The target was a YokE-like PH domain-containing protein from Bacillota, possibly a single domain of a longer chain. The modelled site combined a strand edge, a neighbouring helix and the loops around them.

Target sequence: MKENEIKEFLNSQNINFAKQSTIWATIKPTIGAYNNGFGDTMHVMKDHILHFNNEGLAIFAIDDNSGRILKDTLKFFPIQDIKLNLKMNVLGLLLTISTEKGDIEFKIRKSIIGCPWHKENLSFILLGMSAPKE

Starting sequence of the 64-residue minibinder: FNNITIVTRDGIETIVDFEKLTARQIKDLIDALLDADDVTVEWNSKDGLKKGQFESAREEYERQ

The predicted pose of the binder on its target:
């Protein structure tokens, strides 16, 4: 999947595309995911794209077989409505998104075959998680 | 930048103080950690996320 396809999709939805802010992730079934509207798809369409822009976090599903963007799955979480925890170990990263409706969990691999943009983008996202206090 | 905690396989815990590091130095460390074997690291937004913090960090990196 090319990152430009993701840029075009987000722009069509009036969501600003930020450089080096897009990663591939796999959703884990949680009650918080059900309560945030992932329940119908998360057992079938596990792969998602996460995009971290200035205003918040955009999330949408990818068809596992075709790699096509599932346009009707787009969700946006304003930055003020969430908290993030990222834990990294030898197996990869676990992202926990804490919302008022519960926690959404994603597994993030350190690299993705066919997505050369993923690892560098992940590195910049982690830099942002280390962000200045100001 | 905020501190992170690194734990190696043998259980040795190291706290890295980012306060005096540049954005490039921090990114270089992150890149090394992504390539590392046997480490555990945690990032947390306990105090909340700030609007634009991801873009601001990238802009600081690019400035250098």
């Amino acid at each position: 999947m090319k990152e430009n396809e993701i840029k075009e999709f987000l722009n069509s939805q009036n969501i600003n595309f930020a450089k080096q802010s897009t990663i591939w992730a796999t959703i884990k079934p949680t009650i918080g995911a059900y309560n945030n509207g992932f329940g119908d798809t998360m057992h079938v369409m596990k792969d998602h794209i996460l995009h971290f822009n200035n205003e918040g976090l955009a999330i949408f599903a990818i068809d596992d077989n075709s790699g096509r963007i599932l346009k009707d799955t787009l969700k946006f979480f304003p930055i003020q409505d969430i908290k993030l925890n990222l834990k990294m170990n030898v197996l990869g990263l676990l992202l926990t998104i804490s919302t008022e409706k519960g926690d959404i969990e994603f597994k993030i691999r350190k690299s993705i075959i066919g997505c050369p943009w993923h690892k560098e983008n992940l590195s910049f996202i982690l830099l942002g998680m280390s962000a200045p206090k100001e | 930048f905020n501190n992170i905690t690194i734990v190696t396989r043998d259980g040795i815990e190291t706290i890295v103080d980012f306060e005096k590091l540049t954005a490039r130095q921090i990114k270089d460390l992150i890149d090394a950690l992504l390539d590392a074997d046997d480490v555990t690291v945690e990032w947390n937004s306990k105090d909340g996320l700030k609007k634009g913090q991801f873009e601001s960090a990238r802009e600081e990196y690019e400035r250098q």

Every structure and every change in binding described here was computed, not measured.

The binder's third strand paired with the target backbone at L86 and M88, while its two helices lay against the target helix running from K119 to S130. Each design below mutated the baseline, meaning the best binder up to that point, and was compared with it. The starting sequence was the first baseline.

## Design 1

R to K at position 58 left predicted binding about the same. Lysine kept the second helix's hydrogen bond to the backbone of target K19 and its contact with target F124, trading contact with Q20 for a hydrogen bond to S21. Either long, basic side chain seemed to serve, and the baseline kept arginine.

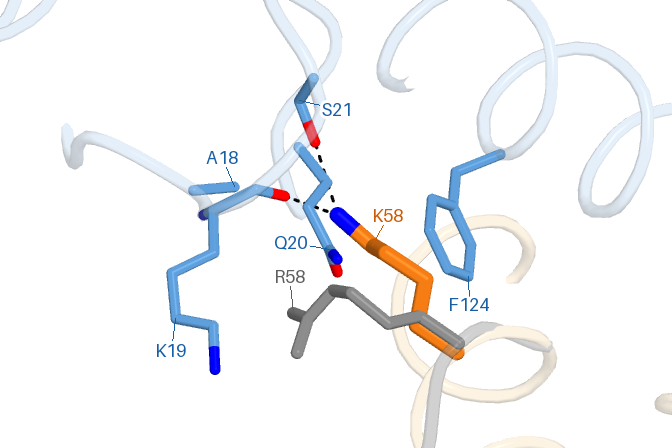
R to K at position 58 near target K19, Q20, S21 and F124, with the old side chain gray, the new one orange and target residues blue. In every panel, a dashed line is a polar contact in that particular model; the discussion ignores those that don't recur across predictions.

## Design 2

With I to D at position 30 and Y to D at position 61, predicted binding was much weaker. Binder I30 had rested against target S123, L126 and L127, and Y61 against target F124. The variant could not be placed reliably on the target, plausibly because burying short, charged side chains against this largely nonpolar surface is costly.

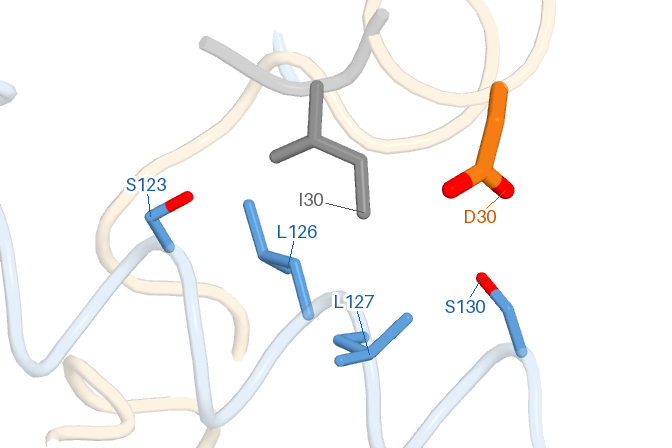
I to D at position 30, laid onto the earlier design's pose beside target S123, L126 and L127.

## Design 3

E to D at position 55 made no real difference to predicted binding. The shorter acid still touched target N54 but no longer hydrogen-bonded to it, suggesting that this bond contributed little. The baseline stayed as it was.

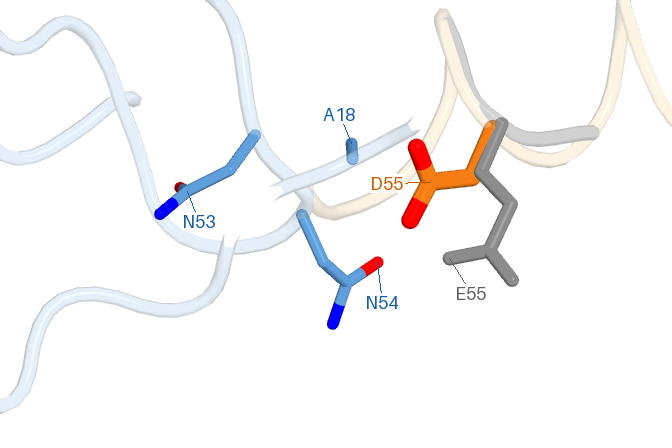
E to D at position 55, beside target N53 and N54.

## Design 4

F to M at position 1, W to F at position 43 and F to S at position 54 greatly weakened predicted binding. Binder F43 kept its strand pairing but, lacking tryptophan's larger ring and NH group, lost contact with target M129 and hydrogen bonds to S130 and the L126 backbone. Binder S54 only grazed target G128, where phenylalanine had also reached F52, I125 and M129. Binder M1 let go of target S130 through P132. Any of these losses could have mattered.

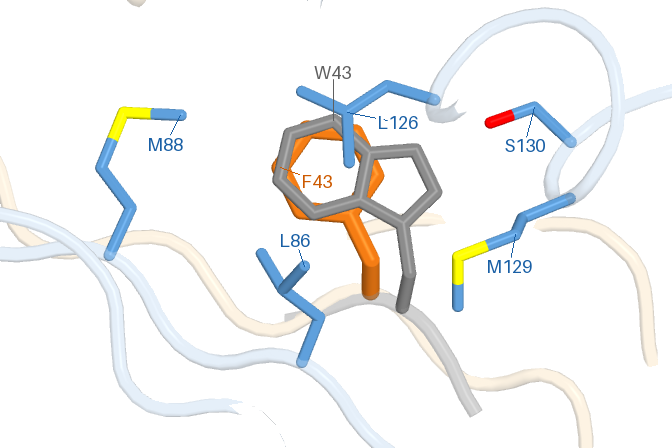
W to F at position 43, among target L86, M88, L126, M129 and S130.

## Design 5

Combining V to N at position 41, R to Y at position 58 and Y to F at position 61 gave much weaker predicted binding. Binder N41 kept the backbone pairing with target M88 but put a polar amide against its nonpolar side chain. Binder Y58 lost the hydrogen bond to the target K19 backbone. Binder F61 added target L127 to its contact with F124, which evidently did not compensate.

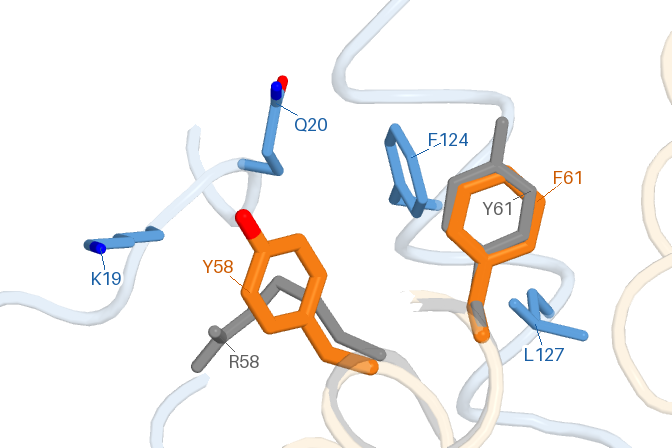
R to Y at position 58 and Y to F at position 61, near target K19, Q20, F124 and L127.

## Design 6

For F to L at position 54, E to D at position 55 and Y to R at position 61, predicted binding was far weaker. Binder L54 still met target F52 and G128 but fell short of I125 and M129. Binder R61 added contact with target Q20 while placing a charge beside F124. Since D55 had been tolerated alone, the other two mutations were the likelier causes.

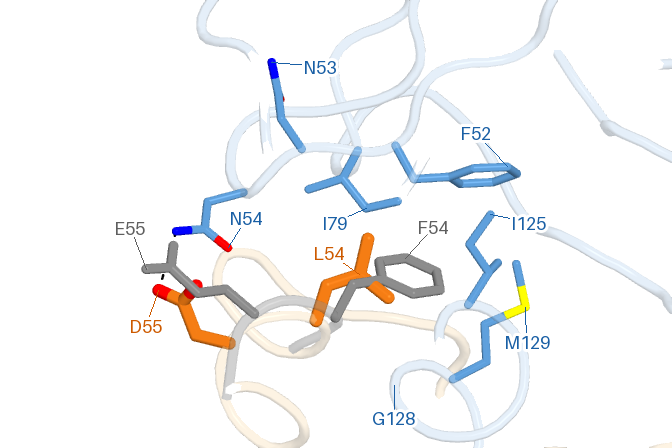
F to L at position 54 and E to D at position 55, near target F52, N54, I125, G128 and M129.

## Design 7

K to H at position 27 and Y to L at position 61 weakened predicted binding. Histidine kept the hydrogen bond to target S123 but, being shorter and mostly neutral, lost the salt bridge with E120. Both new residues gained contact with target L127. The missing charge pair was a plausible cause, though the lost ring at binder position 61 could also have counted.

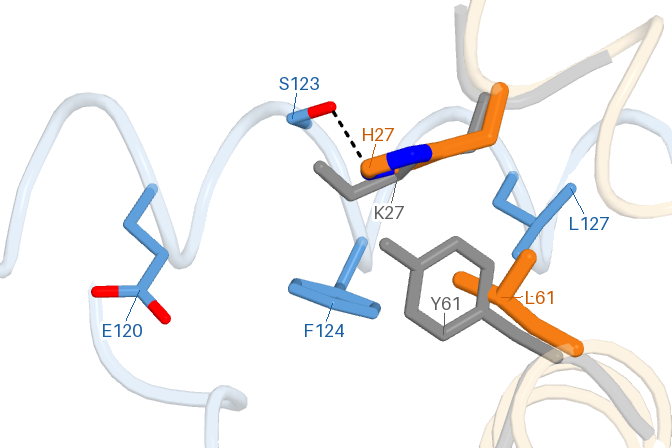
K to H at position 27 and Y to L at position 61, along target E120, S123, F124 and L127.

## Design 8

F to L at position 18 strengthened predicted binding. This loop residue lay against target S130 both before and after, so the contacts did not explain the gain. A smaller nonpolar side chain may simply have fitted better. This design became the baseline.

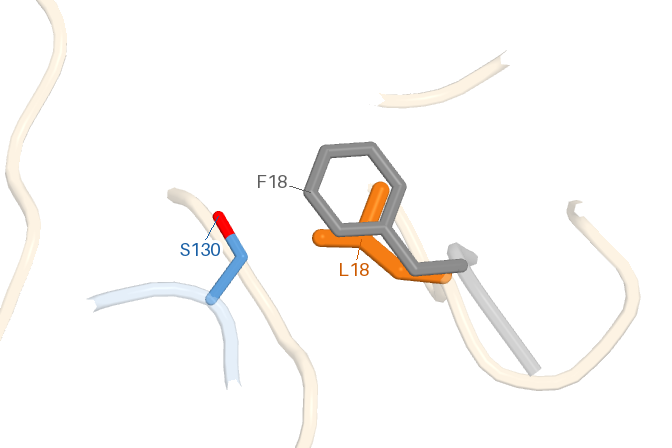
F to L at position 18, beside target S130.

## Design 9

E to D at position 19, T to E at position 40 and Q to A at position 53 led to weaker predicted binding. Neither acid at binder position 19 held a contact, and position 40 shifted from target K87 to N89. Alanine touched target K133 but lost glutamine's hydrogen bond to the G128 backbone, which may have helped anchor the binder's second helix.

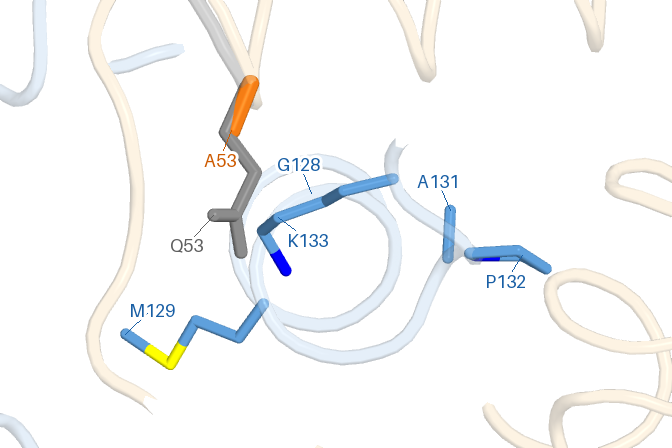
Q to A at position 53, near target G128, A131 and K133.

## Design 10

After L to A at position 34 and K to E at position 50, predicted binding was essentially unchanged. Alanine kept contact with target M88, gave up S123 and L126, and made a backbone hydrogen bond to K110. Binder E50 lay against target K133, and binder D35 lost its salt bridge with target K119. Gains and losses may have cancelled, and neither mutation was kept.

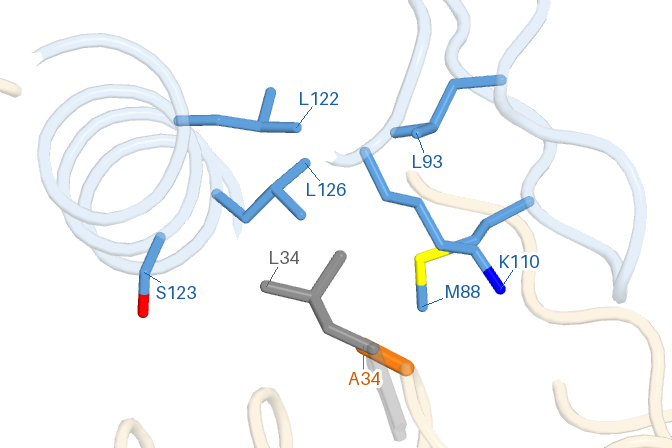
L to A at position 34, near target M88, K110, S123 and L126.

## Design 11

S to N at position 45, G to N at position 48 and L to F at position 49 produced stronger predicted binding. Binder F49 kept leucine's contacts with target I79 and L84 and exchanged I82 for M129. The asparagines only brushed target L84 and K83, and position 45 lost its hydrogen bonding to the L84 backbone. A larger ring filling this nonpolar patch was a reasonable explanation, but it was not tested alone. All three mutations entered the baseline.

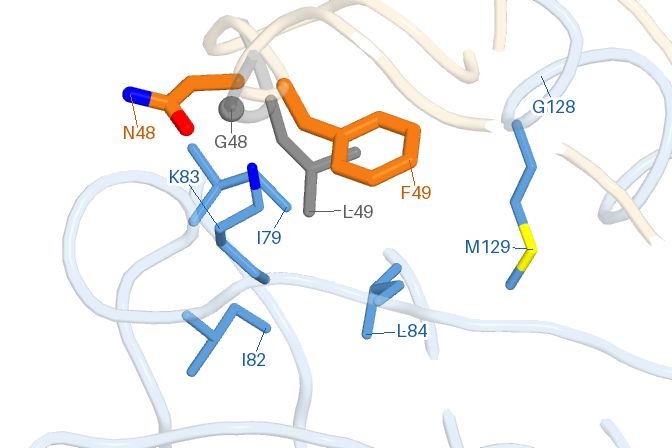
L to F at position 49 and G to N at position 48, near target I79, K83, L84 and M129.

## Design 12

With I to Q at position 26, A to Y at position 36 and K to H at position 51, predicted binding became much weaker. Binder Q26 set a polar amide against nonpolar target L127, and Y36 added bulk while retaining only the backbone hydrogen bond to target K110. Binder H51 left target I79 for N54 and E55. No single cause could be separated out.

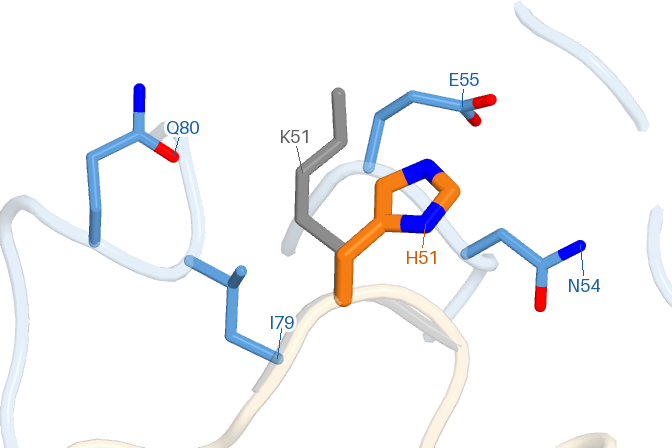
K to H at position 51, near target N54, E55 and I79.

## Design 13

K to L at position 51 and E to R at position 62 resulted in weaker predicted binding. Leucine kept target I79 and added N54 and E55, but nearby binder G52 and Q53 lost their hydrogen bonds to the target backbone. The charge reversal at position 62 replaced a salt bridge with target K19 by a hydrogen bond to Q20, probably a poor exchange beside a lysine.

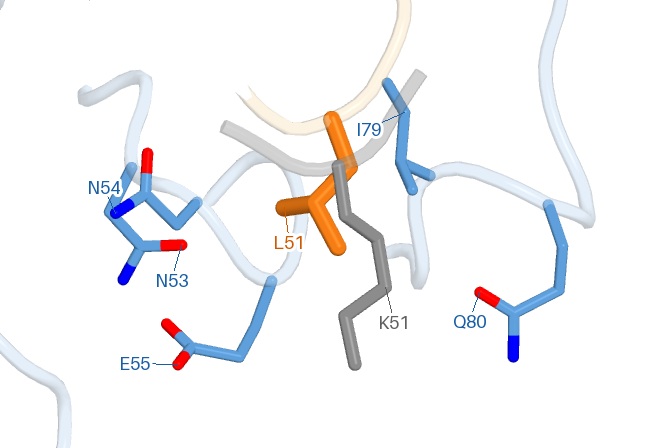
K to L at position 51, near target N54, E55 and I79.

## Design 14

I to L at position 26 and L to F at position 33 made predicted binding far weaker. Binder L26 reached target S130 as well as L127. Binder F33 settled against target M88 and made a backbone hydrogen bond to K110, while neighbouring L34 lost M88 and met target L122. The altered shapes may have disturbed the first helix's seating, but the contacts did not account for so large a drop.

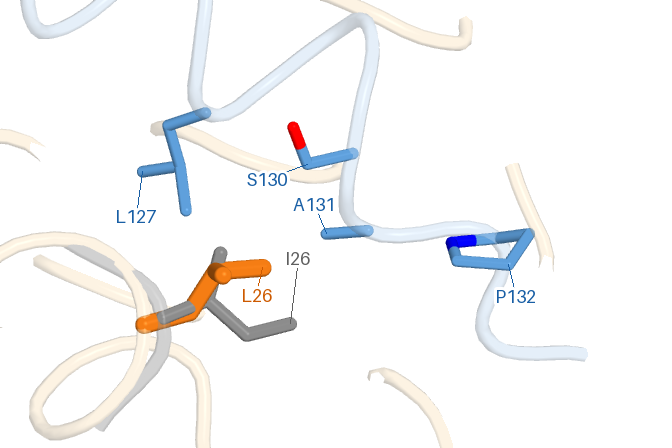
I to L at position 26, near target L127 and S130.

## Design 15

For L to P at position 18, I to Y at position 26 and E to Q at position 60, predicted binding came out weaker. All three gained contacts: binder P18 with the backbone of target K133, Y26 with target S130 and P132, and Q60 with target E134. However, binder W43 lost its hydrogen bond to target S130, so the changes around that serine may have cost more than they added.

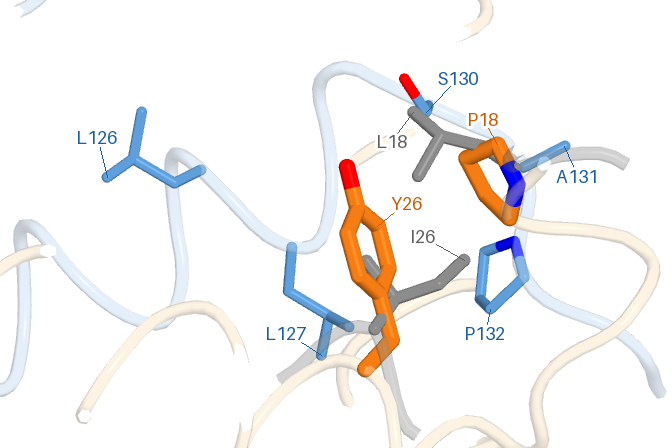
I to Y at position 26 and L to P at position 18, near target L127, S130 and P132.

## Design 16

K to L at position 20 had no appreciable effect on predicted binding. Neither side chain engaged the target consistently, which suggested that this loop position lay outside the working interface. The baseline kept lysine.

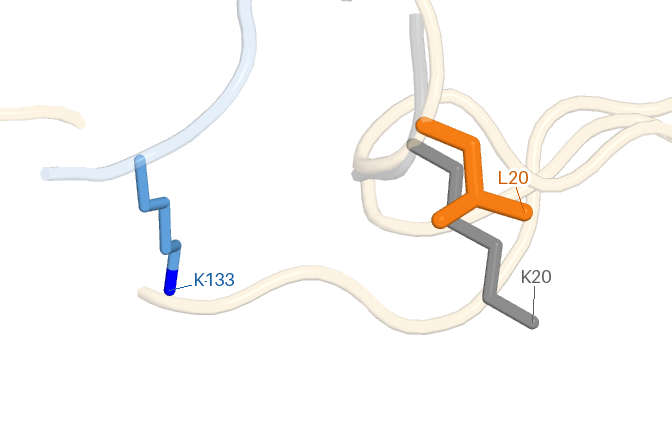
K to L at position 20, with target K133.

## Design 17

L to N at position 34, N to D at position 45 and E to D at position 60 weakened predicted binding. Binder N34 only skimmed target M88, S123 and L126, where leucine had sat firmly, and neither aspartate held a contact. Because alanine had been tolerated at position 34 in design 10, any penalty there more likely came from polarity than from lost bulk.

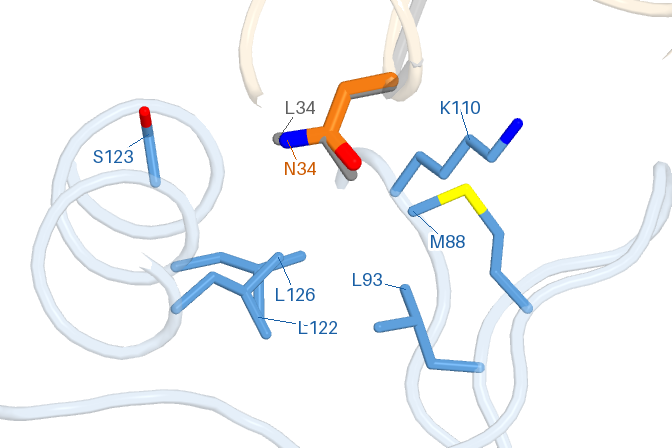
L to N at position 34, near target M88, S123 and L126.

## Design 18

L to Y at position 18, G to D at position 52 and R to M at position 58 gave much weaker predicted binding. Binder Y18 added contact with target P132, but restored a ring where leucine had outperformed phenylalanine. Binder D52 lost the backbone hydrogen bond to target N54, perhaps because the loop needed glycine's flexibility. Methionine stayed against target Q20 and F124 but lost arginine's hydrogen bond to the K19 backbone.

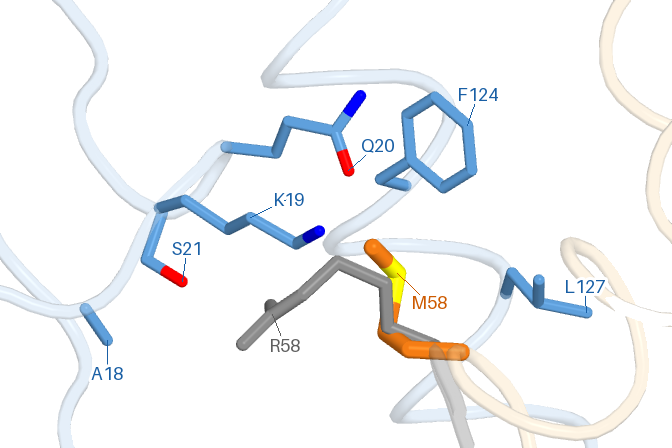
R to M at position 58, near target K19, Q20 and F124.

## Design 19

With E to D at position 19 and E to R at position 60, predicted binding was stronger. Neither glutamate had held a contact. Binder D19 now lightly brushed target P132, while R60, a long hydrogen-bond donor, bonded to the P132 backbone. The arginine seemed the likelier contributor, although it was not tested alone. Both mutations were kept.

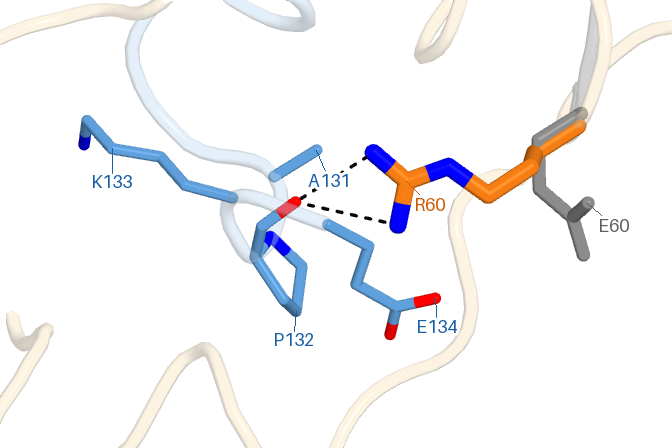
E to R at position 60, beside target A131, P132, K133 and E134.

## The best design

Design 19 was the best overall, with a confidently modelled interface and much stronger predicted binding than the start. It carried L18, D19, N45, N48, F49 and R60.

Final sequence: FNNITIVTRDGIETIVDLDKLTARQIKDLIDALLDADDVTVEWNNKDNFKKGQFESARERYERQ

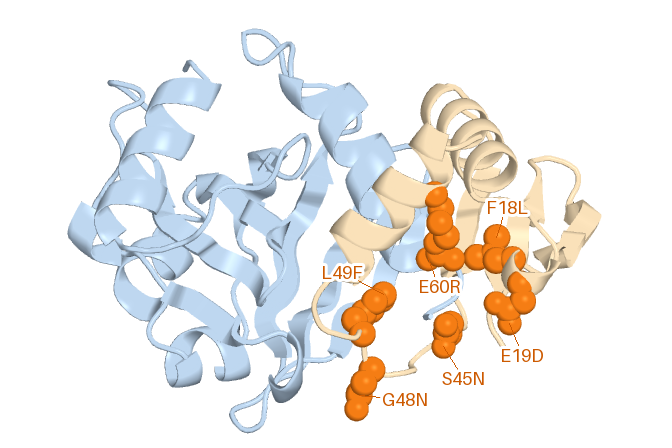
The whole final complex, with the target pale blue, the binder pale orange and side chains that differ from the start as orange spheres.

## What the target wanted

The predictions favored a nonpolar core on the binder, though most evidence came from combined mutations. I26 and I30 covered target L127, and Y61 covered F124. V41 and W43 paired with the target strand at M88 and L86, with W43 also hydrogen-bonding to S130. Aromatic F54 filled the patch at target F52, I125 and M129, and F49 the one at I79 and L84. At binder position 18, leucine was preferred to phenylalanine.

Around that core, the predictions favored binder K27 opposite target E120, E62 near target K19, and G52 for backbone pairing with target N54. They also favored long donors able to reach the target backbone: Q53 to G128, R or K at position 58 to K19, and R60 to P132. Binder positions 20 and 55 tolerated the mutations tried alone.

The predictions argued against polar or charged replacements at binder positions 26, 30, 34, 41 and 61, smaller side chains at 43 and 54, and added bulk at 33 and 36. Extra contacts were not enough in themselves, since several designs gained them and still had weaker predicted binding.